# Editing a minibinder against a Thermotogales histone deacetylase superfamily protein

The target was a histone deacetylase superfamily protein from Thermotogales, possibly a single domain of it. Every structure and effect described here came from computational prediction rather than measurement.

Target sequence: MKIVYDPAHVSHYPTKEIDKGRFIENPEKPERINQIKDALIMKGFDNFVPPSKFPINYIYLVHDEEYVSWLKAKCESLSEDEEYITEVFGYDKCFDTGTPIKRNTFEVAKRAVDAALTAARLIDSNNVVYALIRPPGHHATRGYCGGYCYFNNAAICAMYFLKRGAERVAILDLDFHHGNGTQEIFYDTDMVYYISIHGDPKYFYPWITGRESEVGEGPGEGFNLNLPLPPKADWSEYSAALAYAVNEIRDYYPDVLIVSLGFDTHKDDPVGDFLLTDQDYSKMAKQLSKLKIPMLVIQEGGYNPQANAASAVNFFSALE

Starting design, a 63-residue minibinder: DEELEAFQQIVFEKMKAYVQQNNLTAKEFEVAMTQLVKGGFLTPDQAHKLYDVHQKHVAERAQ

Here is the predicted structure of the unmutated complex.
Amino acid sequence: MKIVYDPAHVSHYPTKEIDKGRFIENPEKPERINQIKDALIMKGFDNFVPPSKFPINYIYLVHDEEYVSWLKAKCESLSEDEEYITEVFGYDKCFDTGTPIKRNTFEVAKRAVDAALTAARLIDSNNVVYALIRPPGHHATRGYCGGYCYFNNAAICAMYFLKRGAERVAILDLDFHHGNGTQEIFYDTDMVYYISIHGDPKYFYPWITGRESEVGEGPGEGFNLNLPLPPKADWSEYSAALAYAVNEIRDYYPDVLIVSLGFDTHKDDPVGDFLLTDQDYSKMAKQLSKLKIPMLVIQEGGYNPQANAASAVNFFSALE
Amino acid sequence: DEELEAFQQIVFEKMKAYVQQNNLTAKEFEVAMTQLVKGGFLTPDQAHKLYDVHQKHVAERAQ
Repeated sequence: MKIVYDPAHVSHYPTKEIDKGRFIENPEKPERINQIKDALIMKGFDNFVPPSKFPINYIYLVHDEEYVSWLKAKCESLSEDEEYITEVFGYDKCFDTGTPIKRNTFEVAKRAVDAALTAARLIDSNNVVYALIRPPGHHATRGYCGGYCYFNNAAICAMYFLKRGAERVAILDLDFHHGNGTQEIFYDTDMVYYISIHGDPKYFYPWITGRESEVGEGPGEGFNLNLPLPPKADWSEYSAALAYAVNEIRDYYPDVLIVSLGFDTHKDDPVGDFLLTDQDYSKMAKQLSKLKIPMLVIQEGGYNPQANAASAVNFFSALE
Repeated sequence: DEELEAFQQIVFEKMKAYVQQNNLTAKEFEVAMTQLVKGGFLTPDQAHKLYDVHQKHVAERAQ
């Protein structure tokens, strides 16, 4: 299995956020994927590939030019030591106070996109490729950053496949949080089927999106599926939702499956609220392997580095 | 605490009036509510109540 990893991700180092009106330490740290890398190496997954560079045009397949220009200009306006938390009620193109911007943010977000696209290019008829990347992407909308996300890595990869002749792309979002950005980007098309299993937005970020009633629009009606689960859902509830999602993907018959994989569903994750164990990621991967579809796995959340590492080893060992 | 709750209630009442007086798009509403909850100006429950107010306003506007 090829793993795309860029060691330069460590230069992305947000330190703070405002969460529910309180300054807290930002949990989106290098260790959350570096421990995954180290654990996979120790387990014998040693086929690491550096990212290639891709034209900015791939980002424009998903993101508004005004947003991309705003983010670039905002980064350039900051000093090297400055960490900017966006304004509530301002004109910043960010939908929350949890997504700080630094002078290098545009560069590190672009490198994450390049790594994701490198992984997408390595997909062939029967393989699995893992994009082990930071920052994550599934909250980034066409025109707004948020949720620690600046560019939507998975959505850009879906567009990459469509431009290369794919007729149908499925995206299965297994992060604890609803991927509001990915949903928005594909809400009005049947060429990308977005399916998400997540914490009920009644209780959990992003609060406003992720309801079962959100089913797509126009040509996209019936091609957006939200499967919210209650607080403290364990494998019993999770596996029922996953079985339903797998059947939907099979019936859709996609040319490629993109998995937005977050380990924030783990019982020891400080941000999520599900009760999945290390071993449940083995069961999860076994269900996905039954699809026999080319699979691009893209790293999203997961904020307990030790739990991330154990969960990733179990998932990829069982996926083989 | 009680002071934070009182502040959030004031914000909630002002936002309820704002939502009823303006024709917010779904995206404008989503961005505003996510900013306000994450920033500590509203609770998630208050944002969900405003969601219902917004949906009702959109439906009335369509008549």

The binder laid its second helix across a surface made mostly of target loops. Binder Val31, Gln35, Leu36 and the loop residue Phe41 covered a hydrophobic patch formed by target Val88, Phe89, Phe95 and Tyr144. Binder Phe29, Met33 and Val37 met a second patch at target Trp207 and Ile208, and binder Thr34 touched both patches.

Polar contacts accompanied this packing. Binder Lys27 paired with target Glu184, binder Glu30 hydrogen-bonded to target Asn180, and binder Lys38 formed salt bridges with target Glu17 and Asp19. The binder's third helix added contacts through Pro44, His48 and Tyr51. This design was the first baseline.

## 1. F29L+V31L+G39H

The candidate F29L+V31L+G39H scored far below the baseline and was dropped. Binder Phe29 had rested on target Ile208, Val31 on target Phe95 and Tyr144, and Gly39 had shared a backbone hydrogen bond with target Gly21. The edited binder could not be placed reliably, so there were no new contacts to compare and no single edit to blame.

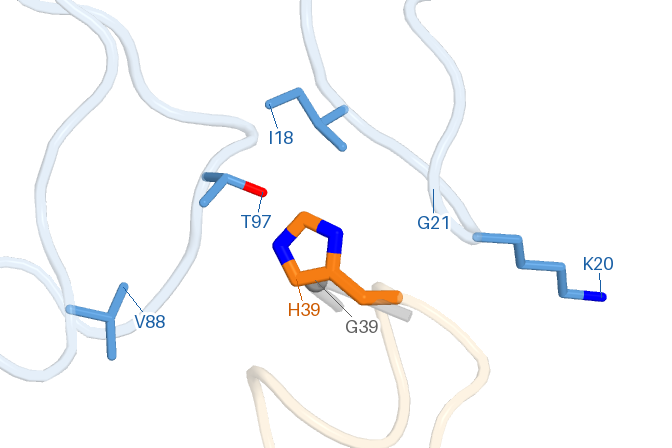
G39H is shown with the old residue in gray, the new one in orange, and target Ile18, Lys20, Gly21, Val88 and Thr97 in blue. Only one of the repeated predictions is pictured each time, with dashes for its possible hydrogen bonds; some don't hold up in repeat predictions, and the text doesn't count them.

## 2. F41L

F41L left the modelled interface essentially level with the baseline. In the loop after the binder's second helix, Phe41 had leaned on target Val88, whereas leucine found no lasting partner. Elsewhere, binder Met15 reached target Phe89, and binder His48 bonded to the backbone of target Lys202, which may have offset the loss. Phe41 stayed.

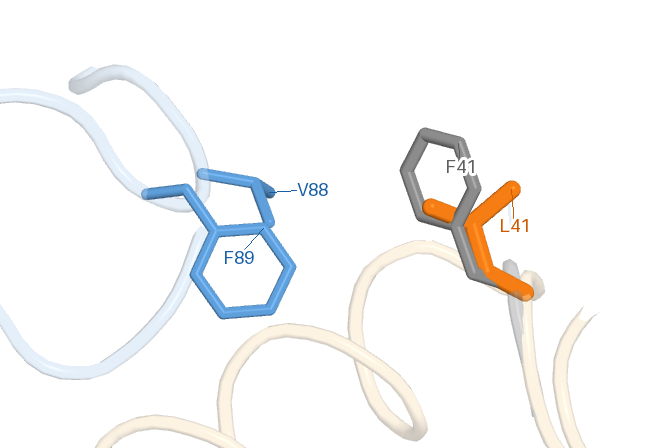
F41L is shown beside target Val88 and Phe89.

## 3. V37Q

V37Q was predicted to destabilize the complex severely. Both side chains lay against target Trp207, but a polar amide probably suited that ring less well than compact, nonpolar valine. The binder gained packing around target Val88 and Phe89, while its Phe29 left target Ile208 and its Glu30 lost target Asn180 and Thr209. That pattern suggested a shift of the second helix toward one patch at the other's expense. Val37 was retained.

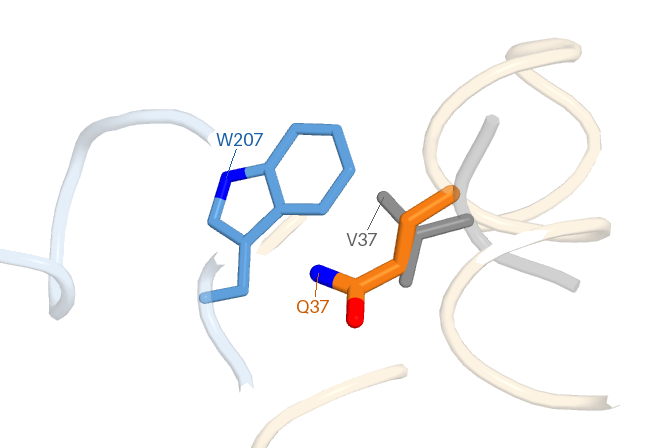
V37Q is shown with target Trp207.

## 4. M33A

With M33A, the modelled interface improved, and this candidate became the baseline. Alanine on the binder's second helix still touched target Ile208, as methionine had, so the contacts alone did not explain the gain. A small, helix-favoring residue may have fitted more easily than a long, flexible one.

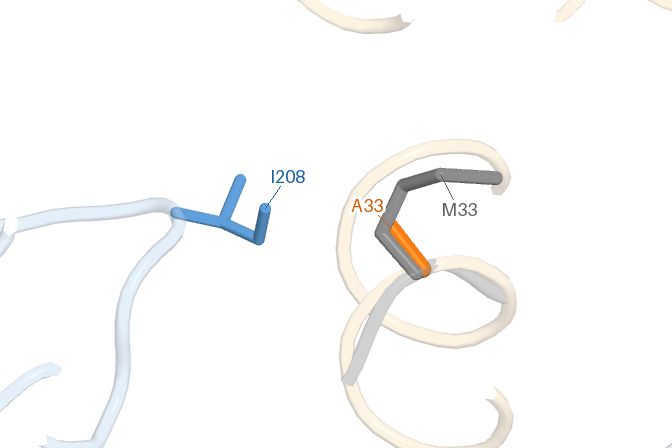
M33A is shown next to target Ile208.

## 5. Q35R

Q35R scored above the baseline and was carried forward with M33A. Binder Gln35 had nestled against target Val88 and Phe95 and hydrogen-bonded to the backbone of target Phe89 and Cys94. Arginine preserved the packing and the Cys94 bond, traded the Phe89 bond for bonds to the backbone of target Gly90 and Asp92, and formed a salt bridge with Asp92. Its positively charged tip, rich in hydrogen-bond donors, likely suited this acidic loop. Binder Phe41 also gained contact with target Phe89, while binder Glu30 lost target Thr209.

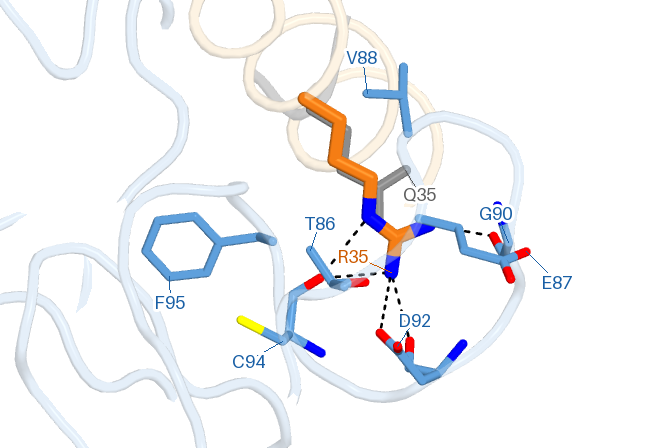
Q35R is shown among target Thr86, Glu87, Val88, Gly90, Asp92, Cys94 and Phe95.

## 6. F29V+E30D+G39Q

The modelled interface deteriorated sharply under F29V+E30D+G39Q, and the baseline stood. Binder Val29 no longer held target Ile208, and the shorter Asp30 touched Ile208 but lost the bond to target Asn180. Binder Gln39 kept the backbone bond to target Gly21 and added contacts with target Val88 and Thr97. Meanwhile, binder Arg35 gained a bond to the Val88 backbone but lost its salt bridge and its hold on target Phe95. The losses apparently outweighed the gains, though the edits' shares could not be separated.

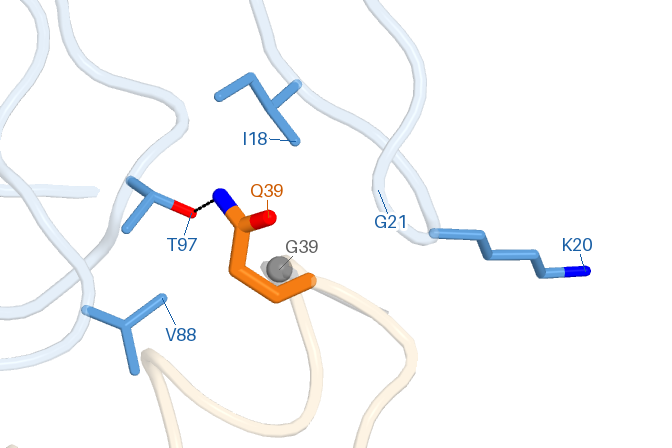
G39Q is shown with target Ile18, Lys20, Gly21, Val88 and Thr97.

## 7. E30H

E30H scored below the baseline and was set aside. Histidine maintained the packing against target Ile208 but not the hydrogen bond to target Asn180. About a helical turn away, binder Lys27 lost its salt bridge with target Glu184 and its contact with target Tyr144. Glutamate therefore seemed to help seat this end of the helix.

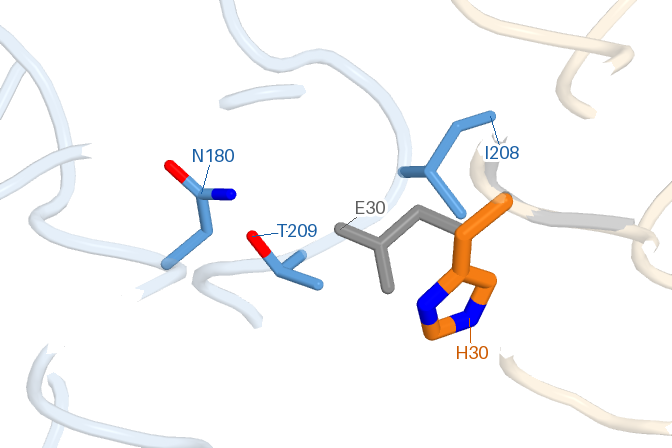
E30H is shown near target Asn180, Ile208 and Thr209.

## 8. E30Q+K38R+Y51Q

Together, E30Q+K38R+Y51Q were predicted to destabilize the complex, and none was kept. Binder Arg38 preserved the salt bridges to target Glu17 and Asp19 and touched target Tyr205 in place of Thr97. Binder Gln51 replaced tyrosine's packing against target Arg211 with hydrogen bonds to Arg211 and the target Ile208 backbone. Binder Gln30 lost the bond to target Asn180, as histidine had, a plausible cause that this combination did not isolate.

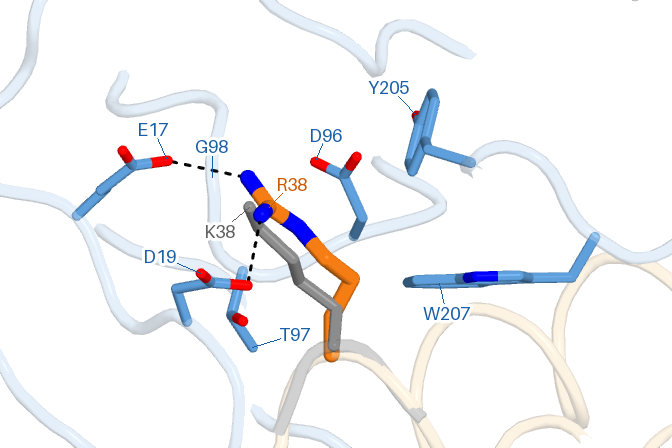
K38R is shown among target Glu17, Asp19, Asp96, Thr97, Gly98, Tyr205 and Trp207.

## 9. V19I

V19I scored about the same as the baseline and was not adopted. Neither side chain at this position in the binder's first helix made a persistent target contact, consistent with a conservative edit having little effect.

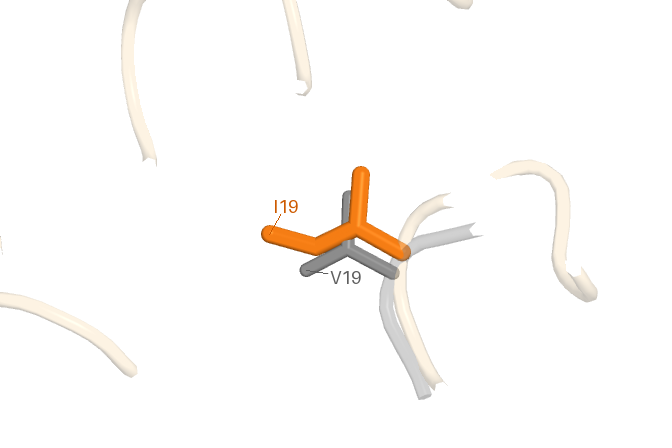
V19I is shown with no target residue close enough to draw.

## 10. F29M+R35Q+P44A

F29M+R35Q+P44A fell far below the baseline and was discarded. Returning binder position 35 to glutamine removed the salt bridge with target Asp92 and the bonds to the Gly90 and Asp92 backbone. Binder Met29 did not keep phenylalanine's contact with target Ile208, although Ala44 still met target Trp207. The binder also lost its bond to target Asn180 and some packing around target Val88 and Phe89. Undoing Q35R probably contributed, but the other edits may have mattered too.

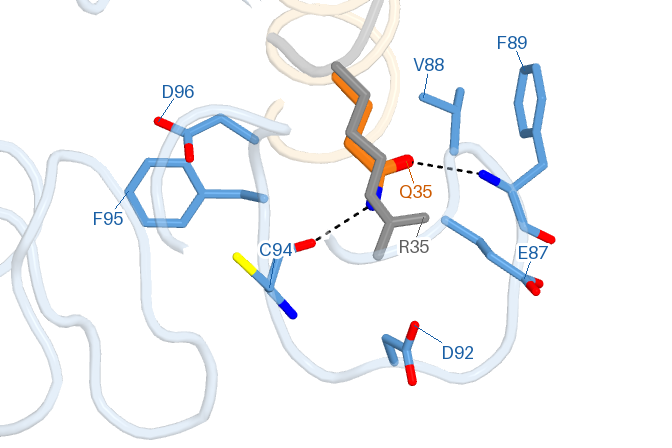
R35Q is shown with target Glu87, Val88, Phe89, Asp92, Cys94, Phe95 and Asp96.

## 11. H48W

H48W made the modelled interface deteriorate, so histidine stayed. On the binder's third helix, His48 had bonded to the backbone of target Pro201 and rested against target Lys202 and Trp207. Tryptophan bonded to the backbone of both Pro201 and Trp207 and spread over target Pro201, Lys202 and Arg211. However, binder Glu30 now lay near target Glu184. Repulsion between these acids, or the bulk of the new ring, may have been the cost.

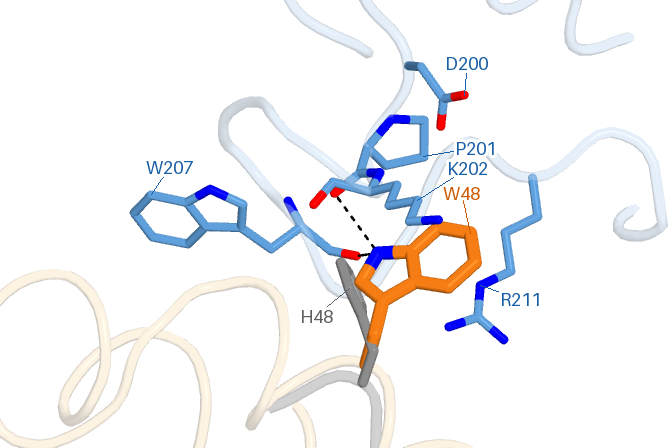
H48W is shown beside target Asp200, Pro201, Lys202, Trp207 and Arg211.

## 12. I10E+T34I+T43V

The candidate I10E+T34I+T43V was predicted to stabilize the complex, and all three edits joined the baseline. Binder positions 10, in the first helix, and 43, in a loop, had no consistent target partner before or after. Binder Thr34 had touched target Phe95 and Trp207, whereas isoleucine touched only Phe95, and binder Arg35 lost its backbone bond to that residue. These contacts did not account for the gain. A more hydrophobic neighbor may have suited Phe95, but no edit was tested alone.

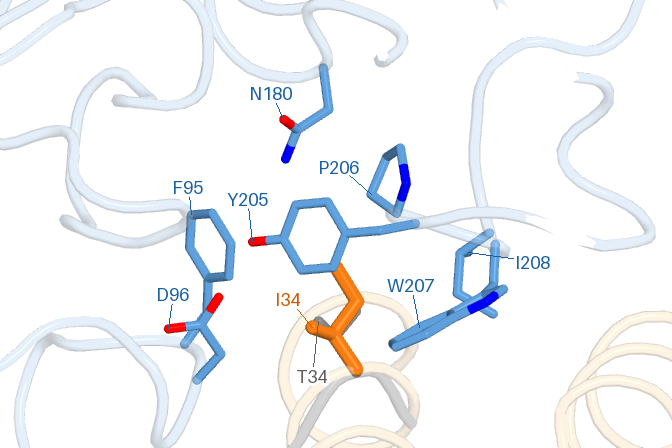
T34I is shown among target Phe95, Asp96, Asn180, Tyr205, Pro206, Trp207 and Ile208.

## 13. K38G

K38G scored below the baseline and was not kept. Binder Lys38 had paired with target Glu17 and Asp19 and lain along target Asp96, Thr97 and Trp207. Glycine made only backbone bonds, to target Lys20, Gly21 and Thr97. Losing the side chain's polar contacts and packing probably explained the decline, despite a new contact between binder Ile34 and target Asp96.

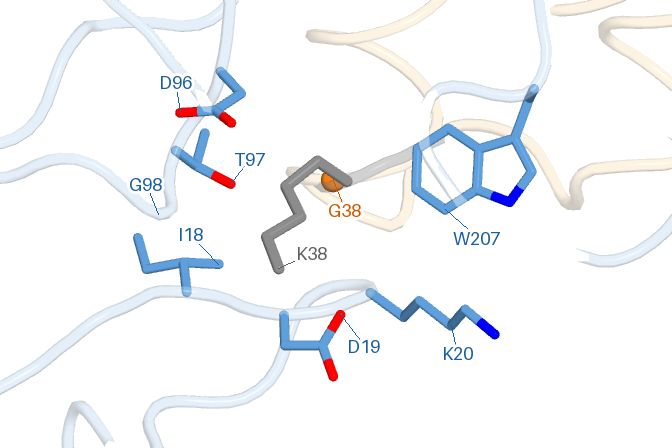
K38G is shown with target Ile18, Asp19, Lys20, Asp96, Thr97, Gly98 and Trp207.

## 14. K38H

With K38H, predicted stability was roughly unchanged, and Lys38 remained. Histidine replaced the salt bridges to target Glu17 and Asp19 with hydrogen bonds, bonded to the backbone of target Ile18 and Thr97, and kept most of the packing. A salt bridge thus appeared dispensable here if the side chain still engaged both acids.

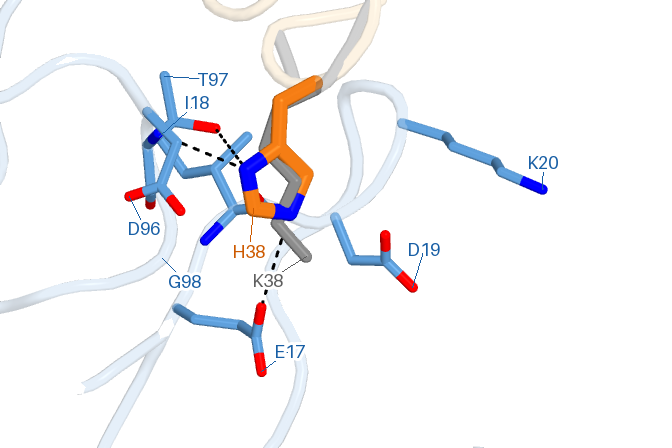
K38H is shown among target Glu17, Ile18, Asp19, Lys20, Asp96, Thr97 and Gly98.

## The final design

The best design was candidate 12, carrying I10E+M33A+T34I+Q35R+T43V. It scored far above the start, and its interface was predicted with confidence.

Final sequence: DEELEAFQQEVFEKMKAYVQQNNLTAKEFEVAAIRLVKGGFLVPDQAHKLYDVHQKHVAERAQ

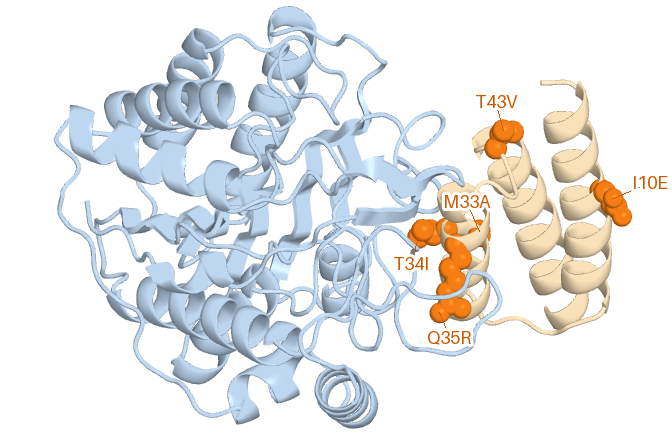
The whole final complex is shown with the target in pale blue, the binder in pale orange, and side chains that differ from the start as orange spheres.

## What this target wants from a binder

The predictions favored a helix with nonpolar side chains on the target's hydrophobic patches and polar anchors around them. The clearest preferences were small alanine at binder position 33, against target Ile208, and arginine at 35, reaching the loop around target Asp92. They also favored glutamate at 30 for target Asn180, valine at 37 for target Trp207, and lysine or histidine at 38 for target Glu17 and Asp19. Isoleucine at 34, phenylalanine at 29 and glycine at 39 were supported only by combined edits.

The predictions disfavored glutamine at binder position 37, glycine at 38, tryptophan at 48, and every candidate that lost the bond to target Asn180. Added contacts were no guarantee of a better modelled interface, especially when existing anchors gave way.